Target, a phosphopantetheine-binding protein from Amycolatopsis: MPDRACPIGDYGRHRLPVNGFVMVAAGRLVYRRAMFSLSADEVESRIKRILVEDAYLDLPVDSIRASDGLAVDLGLDSLGFTELRVQCERQFATKIPDEQFNSVRFHSVGSVRDLILELHR

Starting nanobody (VHH): QVQLQESGGGLVQAGGSLRLSCKASGIILSDYVMTWYRQAPGKERELVALILPAGLTATVDSVKGRFTISRDNVQNTVYLEMNNLKPEDTAVYYCNADNIFTGANYWGQGTQVTVSS

In silico complex, binder last:
């Protein structure tokens, strides 16, 4: 349940676009989109590190390219995909809806990067 | 048992610099979105800068290029480096830790920054 009061001293409610954040007078609403712009390169780099460090791909992080297919080129298995989703949610502070956790959006490092960027818009 | 303790505030001349610190106990900062807020007298509290668990950062336009947020995971401390300070930066600065998955949210007590002309 979101908090009814905004930590920026706001006594009312704000209506903001929903992209992983609730817009009503909760502390979380304020730090999103209007001031918040993620670097695509930094997101991509972090995803590559998640694959190596958290999903345990046995590859040098600098050998992974955005166009690499997660399953077909990098060999990620079902546990690896689940770990990738969980770590992306945690590390980028966003929730990935179940309907976005599919083979199209999770095809490549680049497609996951683009999904994260969309969720933060 | 969770504490966020801000420090580093004070009186500084316009054009000067300060570094604020937010030292945490009872939580691991890299699990949280860490945010600096500020509140000037008679004004609403406003977001200044944040750092994600991933280490990515963002700042509001009014302080972009002048303020930098960073995190030291060894010391469990978040910093706000403030350069080229202006009188309109005068405020109480607050540190916030937020985990959107557990709902945990913590605030520090604030530290005063006063910028004189």
């Amino acid at each position: 349940m979101p908090d009814r009061a905004c930590p920026i001293g706001d006594y009312g409610r704000h209506r903001l676009p929903v992209n992983g954040f609730v817009m009503v007078a909760a502390g979380r609403l304020v730090y999103r989109r209007a001031m918040f712009s993620l670097s695509a390169d930094e997101v991509e780099s972090r995803i590559k590190r998640i694959l190596v460090e958290d999903a345990y791909l046995d590859l040098p992080v600098d050998s992974i390219r955005a166009s690499d297919g997660l399953a077909v080129d990098l060999g990620l298995d079902s546990l690896g995909f689940t770990e990738l989703r969980v770590q992306c949610e945690r590390q980028f502070a966003t929730k990935i809806p179940d309907e976005q956790f599919n083979s199209v959006r999770f095809h490549s490092v680049g497609s996951v990067r683009d999904l994260i960027l969309e969720l933060h818009r | 048992q969770v504490q966020l303790q801000e420090s580093g505030g004070g009186l500084v001349q316009a054009g000067g610099s300060l570094r604020l610190s937010c030292k945490a106990s009872g939580i691991i900062l890299s699990d949280y979105v860490m945010t600096w807020y500020r509140q000037a007298p008679g004004k609403e509290r406003e977001l200044v800068a944040l750092i994600l668990p991933a280490g990515l950062t963002a700042t509001v336009d009014s302080v972009k290029g002048r303020f930098t947020i960073s995190r030291d995971n060894v010391q469990n401390t978040v910093y706000l480096e403030m350069n080229n300070l202006k009188p309109e930066d005068t405020a109480v600065y607050y540190c916030n830790a937020d985990n959107i998955f557990t709902g945990a949210n913590y605030w520090g007590q604030g530290t005063q920054v006063t910028v004189s002309s």

The site comprised target helix residues within M23–S37, E42–R46 and E89–F92, together with loop residues L38 and A93–K95. It offered hydrophobic side chains such as Y31, M35 and F92 alongside the charged R28, R46 and R90. Numbering is sequential along each chain, with no antibody scheme applied. All structures were computed, and every statement about binding is a prediction from a modelled interface, not a measurement.

## Round 1: D31N

The D31N variant was predicted to bind about as strongly as the starting design. In CDR1, the salt bridge from D31 to target R90 became a hydrogen bond, and the pose shifted. Binder L52 gained contact with target L38, while binder D98 stopped packing against target R28. The charge at position 31 appeared dispensable, but D31 was retained.

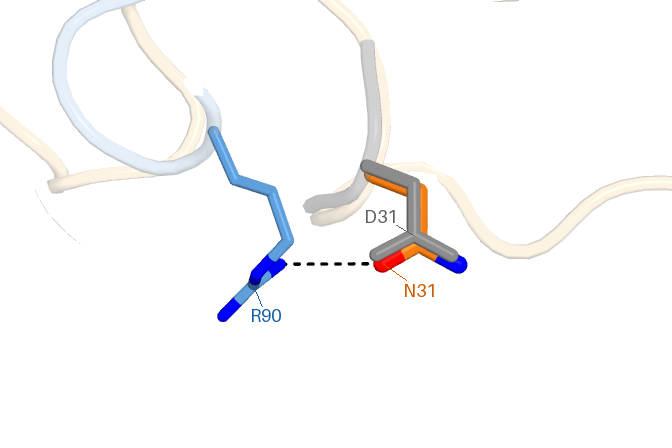
D31N beside target R90, with the old side chain in gray, the new one in orange and target residues in blue. The close-ups each come from a single predicted structure, whose polar contacts are dashed; only those that persist from model to model count as bonds in the text.

## Round 2: A54Y

The A54Y variant's predicted affinity sank far below that of the starting design. A54, in CDR2, had packed against target R46, Q91 and F92, with its backbone hydrogen-bonded to R46 and to the Q91 backbone. Tyrosine yielded no reliable pose, suggesting that its ring could not fit so close to the target.

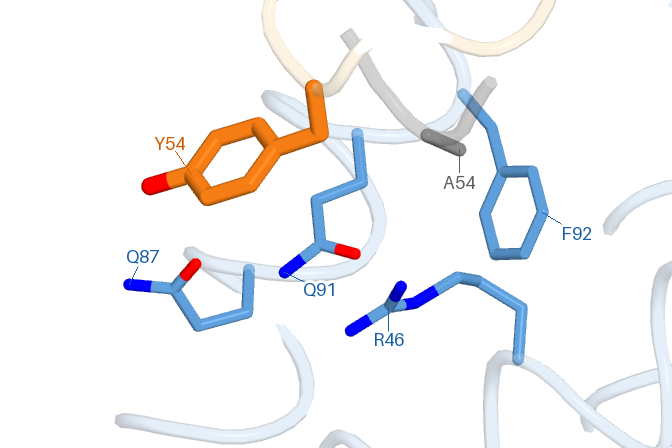
A54Y with target R46, Q87, Q91 and F92.

## Round 3: A54V

Judged against the starting design, A54V diminished predicted binding. Valine kept alanine's packing partners and backbone hydrogen bonds, so no lost contact accounted for the decline. Its branched side chain may have crowded the site.

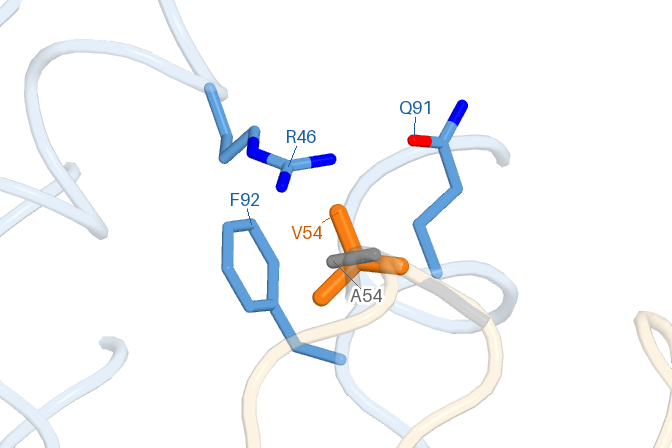
A54V with target R46, Q91 and F92.

## Round 4: F101L

The F101L variant was predicted to bind more strongly than the starting design and became the best design so far. In CDR3, leucine lay against target E89, R90 and K95, as phenylalanine had. The pose shifted, and packing was lost between binder L47 and target Y31 and between binder D98 and target R28. These contacts did not explain the gain, although a smaller, flexible side chain may have settled more easily among the long charged residues.

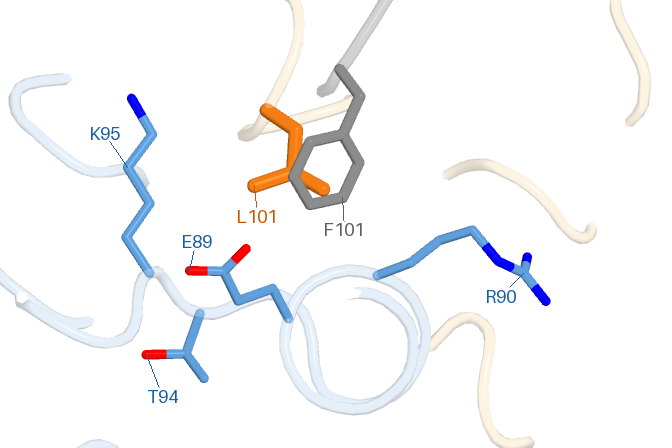
F101L with target E89, R90, T94 and K95.

## Round 5: D98W

With D98W, predicted affinity fell far below that of the best design so far. D98, in CDR3, had no steady target contact in the F101L design, yet tryptophan left the complex without a dependable pose. A bulky, uncharged ring probably suited the neighbourhood of target R28 poorly.

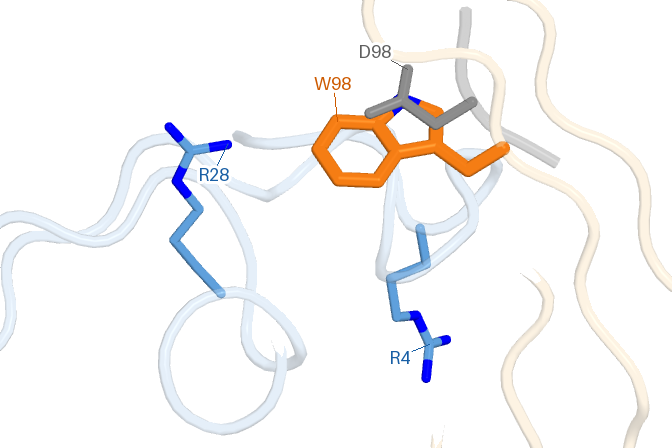
D98W with target R4 and R28.

## Round 6: S30T

Relative to the best design so far, S30T weakened predicted binding. Binder S30, in CDR1, had only grazed target R90, whereas threonine formed a backbone hydrogen bond to it. The pose shifted and binder L47 regained contact with target Y31. These added contacts left the decline unexplained.

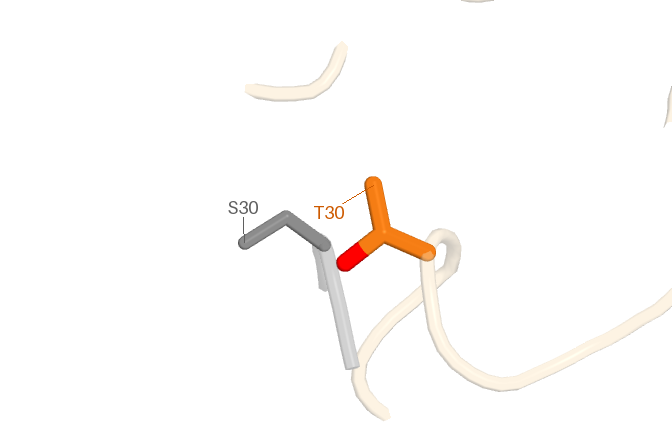
S30T, with no target residue near enough to be drawn.

## Round 7: A58V

The A58V variant was predicted to bind far more strongly than the best design so far, and the mutation was carried forward with F101L. A58, in CDR2, had made only marginal contact with target M35. In a shifted pose, valine packed against target A34 and L38. Its extra methyl groups probably filled hydrophobic space that alanine could not reach.

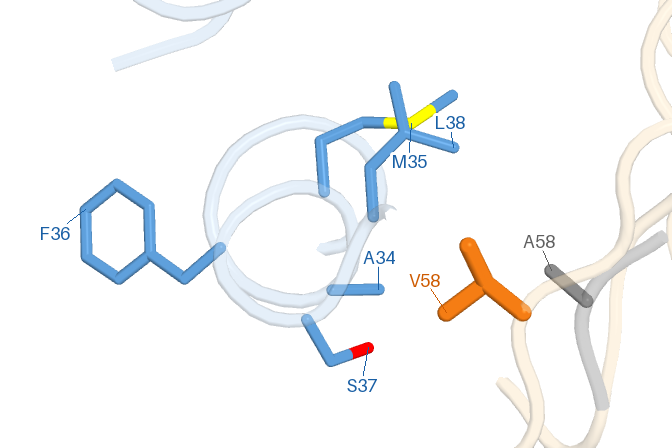
A58V with target A34, M35, F36, S37 and L38.

## Round 8: G103Q

The G103Q variant's predicted affinity stayed about level with that of the best design so far, and the mutation was not kept. Glycine and glutamine at this CDR3 position each only brushed target R28, consistent with a place at the rim of the interface. Binder D98 gained a hydrogen bond to target Y31 without evident benefit.

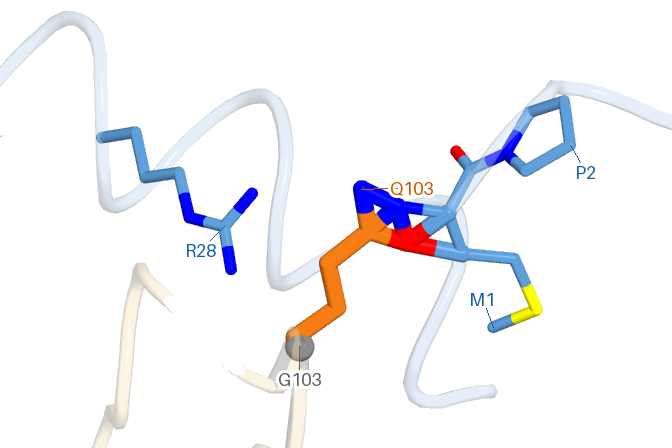
G103Q with target M1, P2 and R28.

## Round 9: D98E

Judged against the best design so far, D98E greatly diminished predicted binding. In the F101L/A58V design, binder D98 formed a salt bridge with target R28. Glutamate preserved the charge but gave no reliable pose, suggesting that side-chain length also mattered.

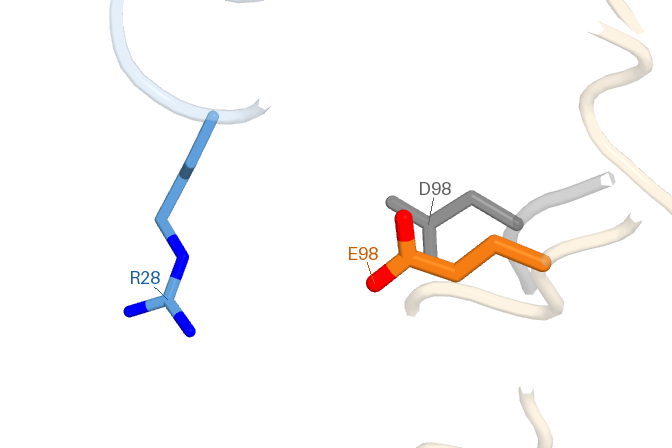
D98E with target R28.

## Round 10: D98G

The D98G variant was predicted to bind far less strongly than the best design so far. The salt bridge to target R28 disappeared, glycine made no lasting contact, and the pose shifted. Taken with D98W and D98E, this suggested that aspartate's short, acidic side chain suited R28 and perhaps also supported the shape of CDR3.

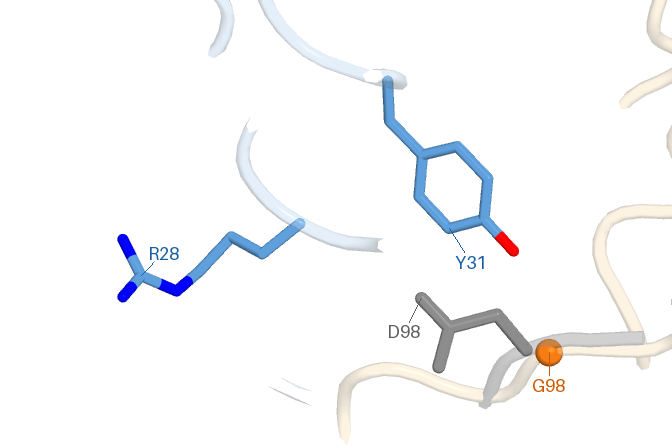
D98G with target R28 and Y31.

## Round 11: L52P

Predicted affinity for the L52P variant dropped far below that of the best design so far. L52, in CDR2, had rested against the hydrophobic target residues M35, L38 and F92. No convincing pose emerged with proline, which lacks leucine's reach and may also have distorted the loop backbone.

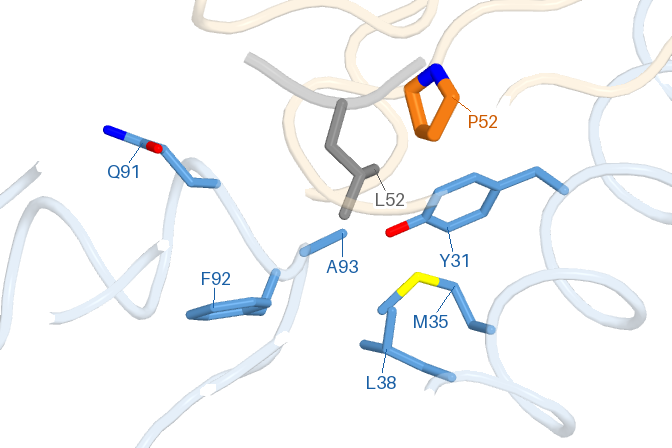
L52P with target Y31, M35, L38, Q91, F92 and A93.

## Round 12: P53S

Compared with the best design so far, P53S sharply reduced predicted binding. Binder P53 had packed against target Q91, and the serine variant could not be placed with confidence. Proline's rigid ring probably helped hold CDR2 in shape for the backbone hydrogen bonds at neighbouring position 54.

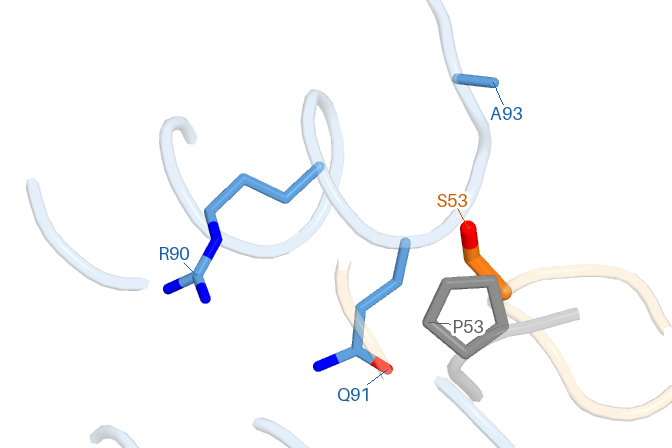
P53S with target R90, Q91 and A93.

## Round 13: A54V

The A54V variant, now made in the F101L/A58V background, was predicted to bind far less strongly than the best design so far. Alanine had still packed against target R46, Q91 and F92 and made its backbone hydrogen bonds, but this time valine gave no reliable pose. The pose reached after the accepted mutations may have left even less room for branching.

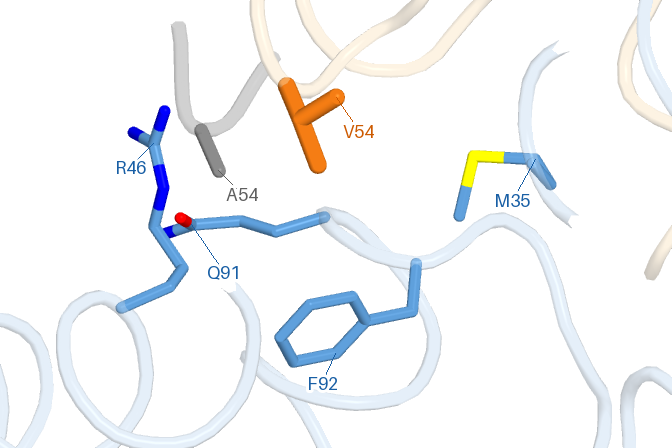
A54V with target M35, R46, Q91 and F92.

## Round 14: A54S

The A54S variant's predicted affinity remained about level with that of the best design so far, so alanine was retained. Serine preserved the backbone hydrogen bonds and added a bond to the target Q91 backbone, but lost contact with target F92. Binder P53 gained packing against target R90, and binder D98 gained packing against target R28 and a hydrogen bond to Y31. A small polar side chain seemed to fit, with no net advantage.

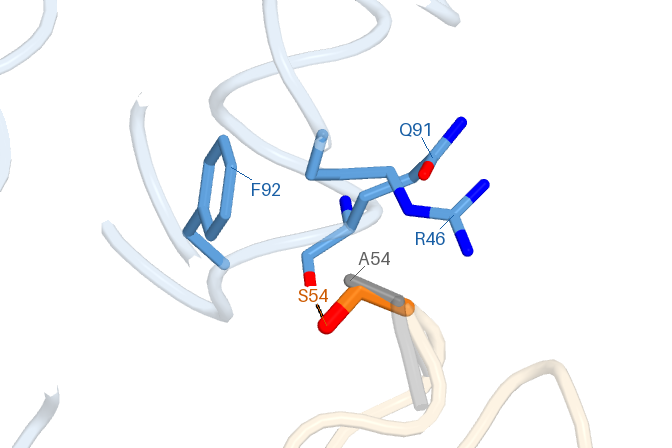
A54S with target R46, Q91 and F92.

## Round 15: V33Y

Judged against the best design so far, V33Y greatly weakened predicted binding. V33, in CDR1, had packed against target Y31. The variant had no dependable pose, probably because a space suited to valine could not take an aromatic ring.

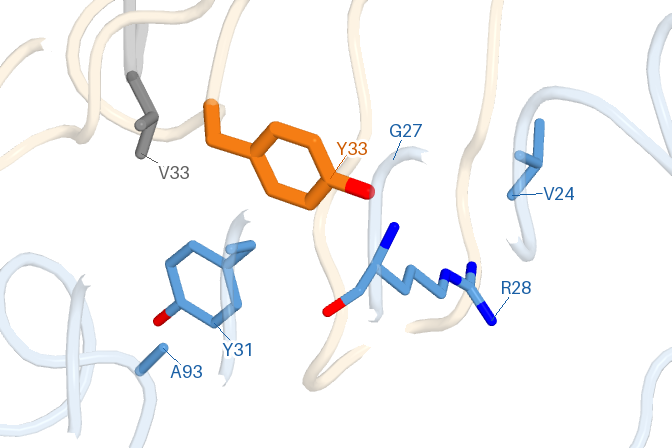
V33Y with target V24, G27, R28, Y31 and A93.

## Round 16: A54G

The A54G variant was predicted to bind more strongly than the best design so far and replaced it. Glycine gave up alanine's packing against target R46, Q91 and F92 but kept the backbone hydrogen bonds to R46 and Q91. Binder L56 gained packing against R46 and F92, while binder L101 lost contact with target R90. Removing the methyl group may have let CDR2 sit closer, in keeping with the tolerance of serine and the penalties for valine and tyrosine.

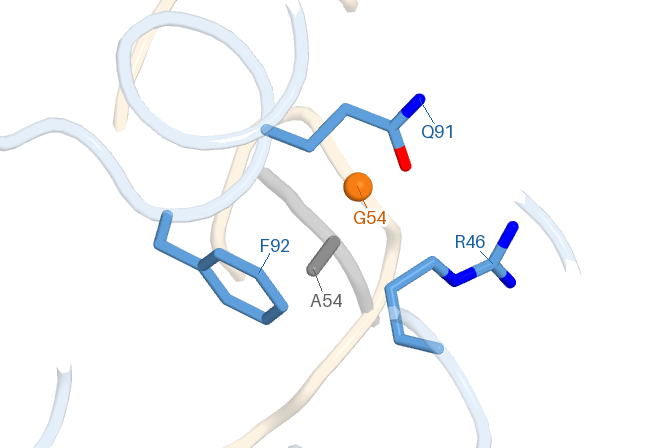
A54G with target R46, Q91 and F92.

## Round 17: L56M

The L56M variant's predicted affinity sank far below that of the best design so far. L56, in CDR2, had packed against target L38, E42, V43, R46 and F92, and methionine kept all but R46. Binder S30 gained a backbone hydrogen bond to target R90, and binder D31 a salt bridge to it, without offsetting the loss. Branched leucine probably filled this pocket better than the linear, more flexible methionine.

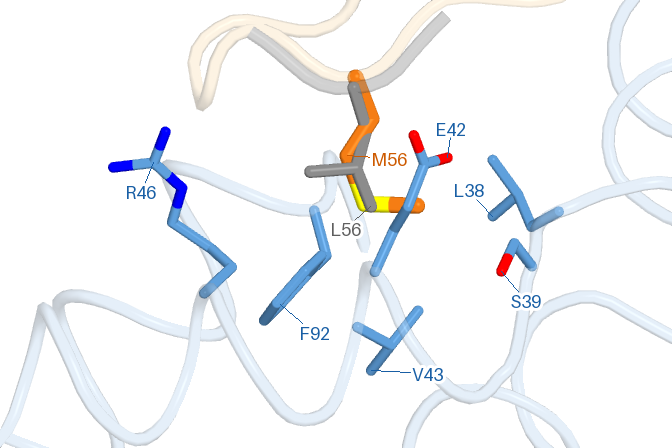
L56M with target L38, S39, E42, V43, R46 and F92.

## Final design and target preferences

The best design overall was A54G/A58V/F101L: QVQLQESGGGLVQAGGSLRLSCKASGIILSDYVMTWYRQAPGKERELVALILPGGLTVTVDSVKGRFTISRDNVQNTVYLEMNNLKPEDTAVYYCNADNILTGANYWGQGTQVTVSS

It was predicted to bind far more strongly than the starting design, and its interface was modelled with confidence.

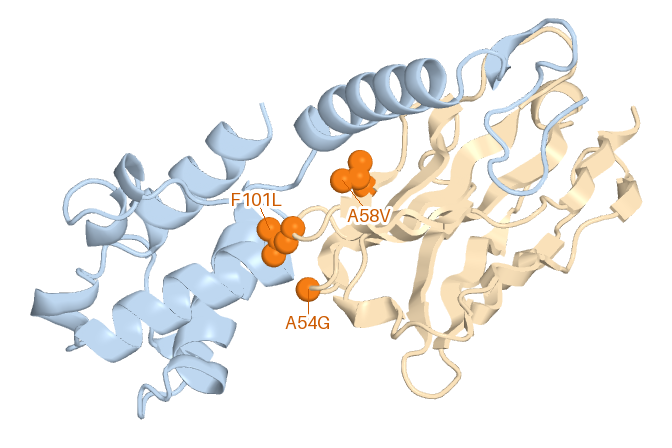
The final complex, with the target in pale blue, the binder in pale orange and the side chains that differ from the start as orange spheres.

The predictions favored a binder that covered the target's hydrophobic face with aliphatic side chains. CDR2 carried much of this interface: L52 against target M35 and F92, L56 between target L38, E42, V43, R46 and F92, and V58 against target A34 and L38. Binder L47 and L50, which were not varied, extended the cover over target V30, Y31, A34 and M35. Beside target R46 and Q91, the models preferred glycine at position 54, hydrogen-bonding through its backbone and preceded by proline. In CDR3, they favored aspartate at 98 opposite target R28 and leucine over phenylalanine at 101 against target E89 and K95, with the unvaried I100 resting on target A93.

The predictions argued against an aromatic ring at binder position 33, branched or bulky side chains at 54, proline at 52, serine at 53, methionine at 56, threonine at 30 and every replacement tried for D98. Added hydrogen bonds or salt bridges to target R90 did not accompany better predicted binding. Above all, the models favored side chains sized to the space available, with more bulk at position 58 and less at 54 and 101.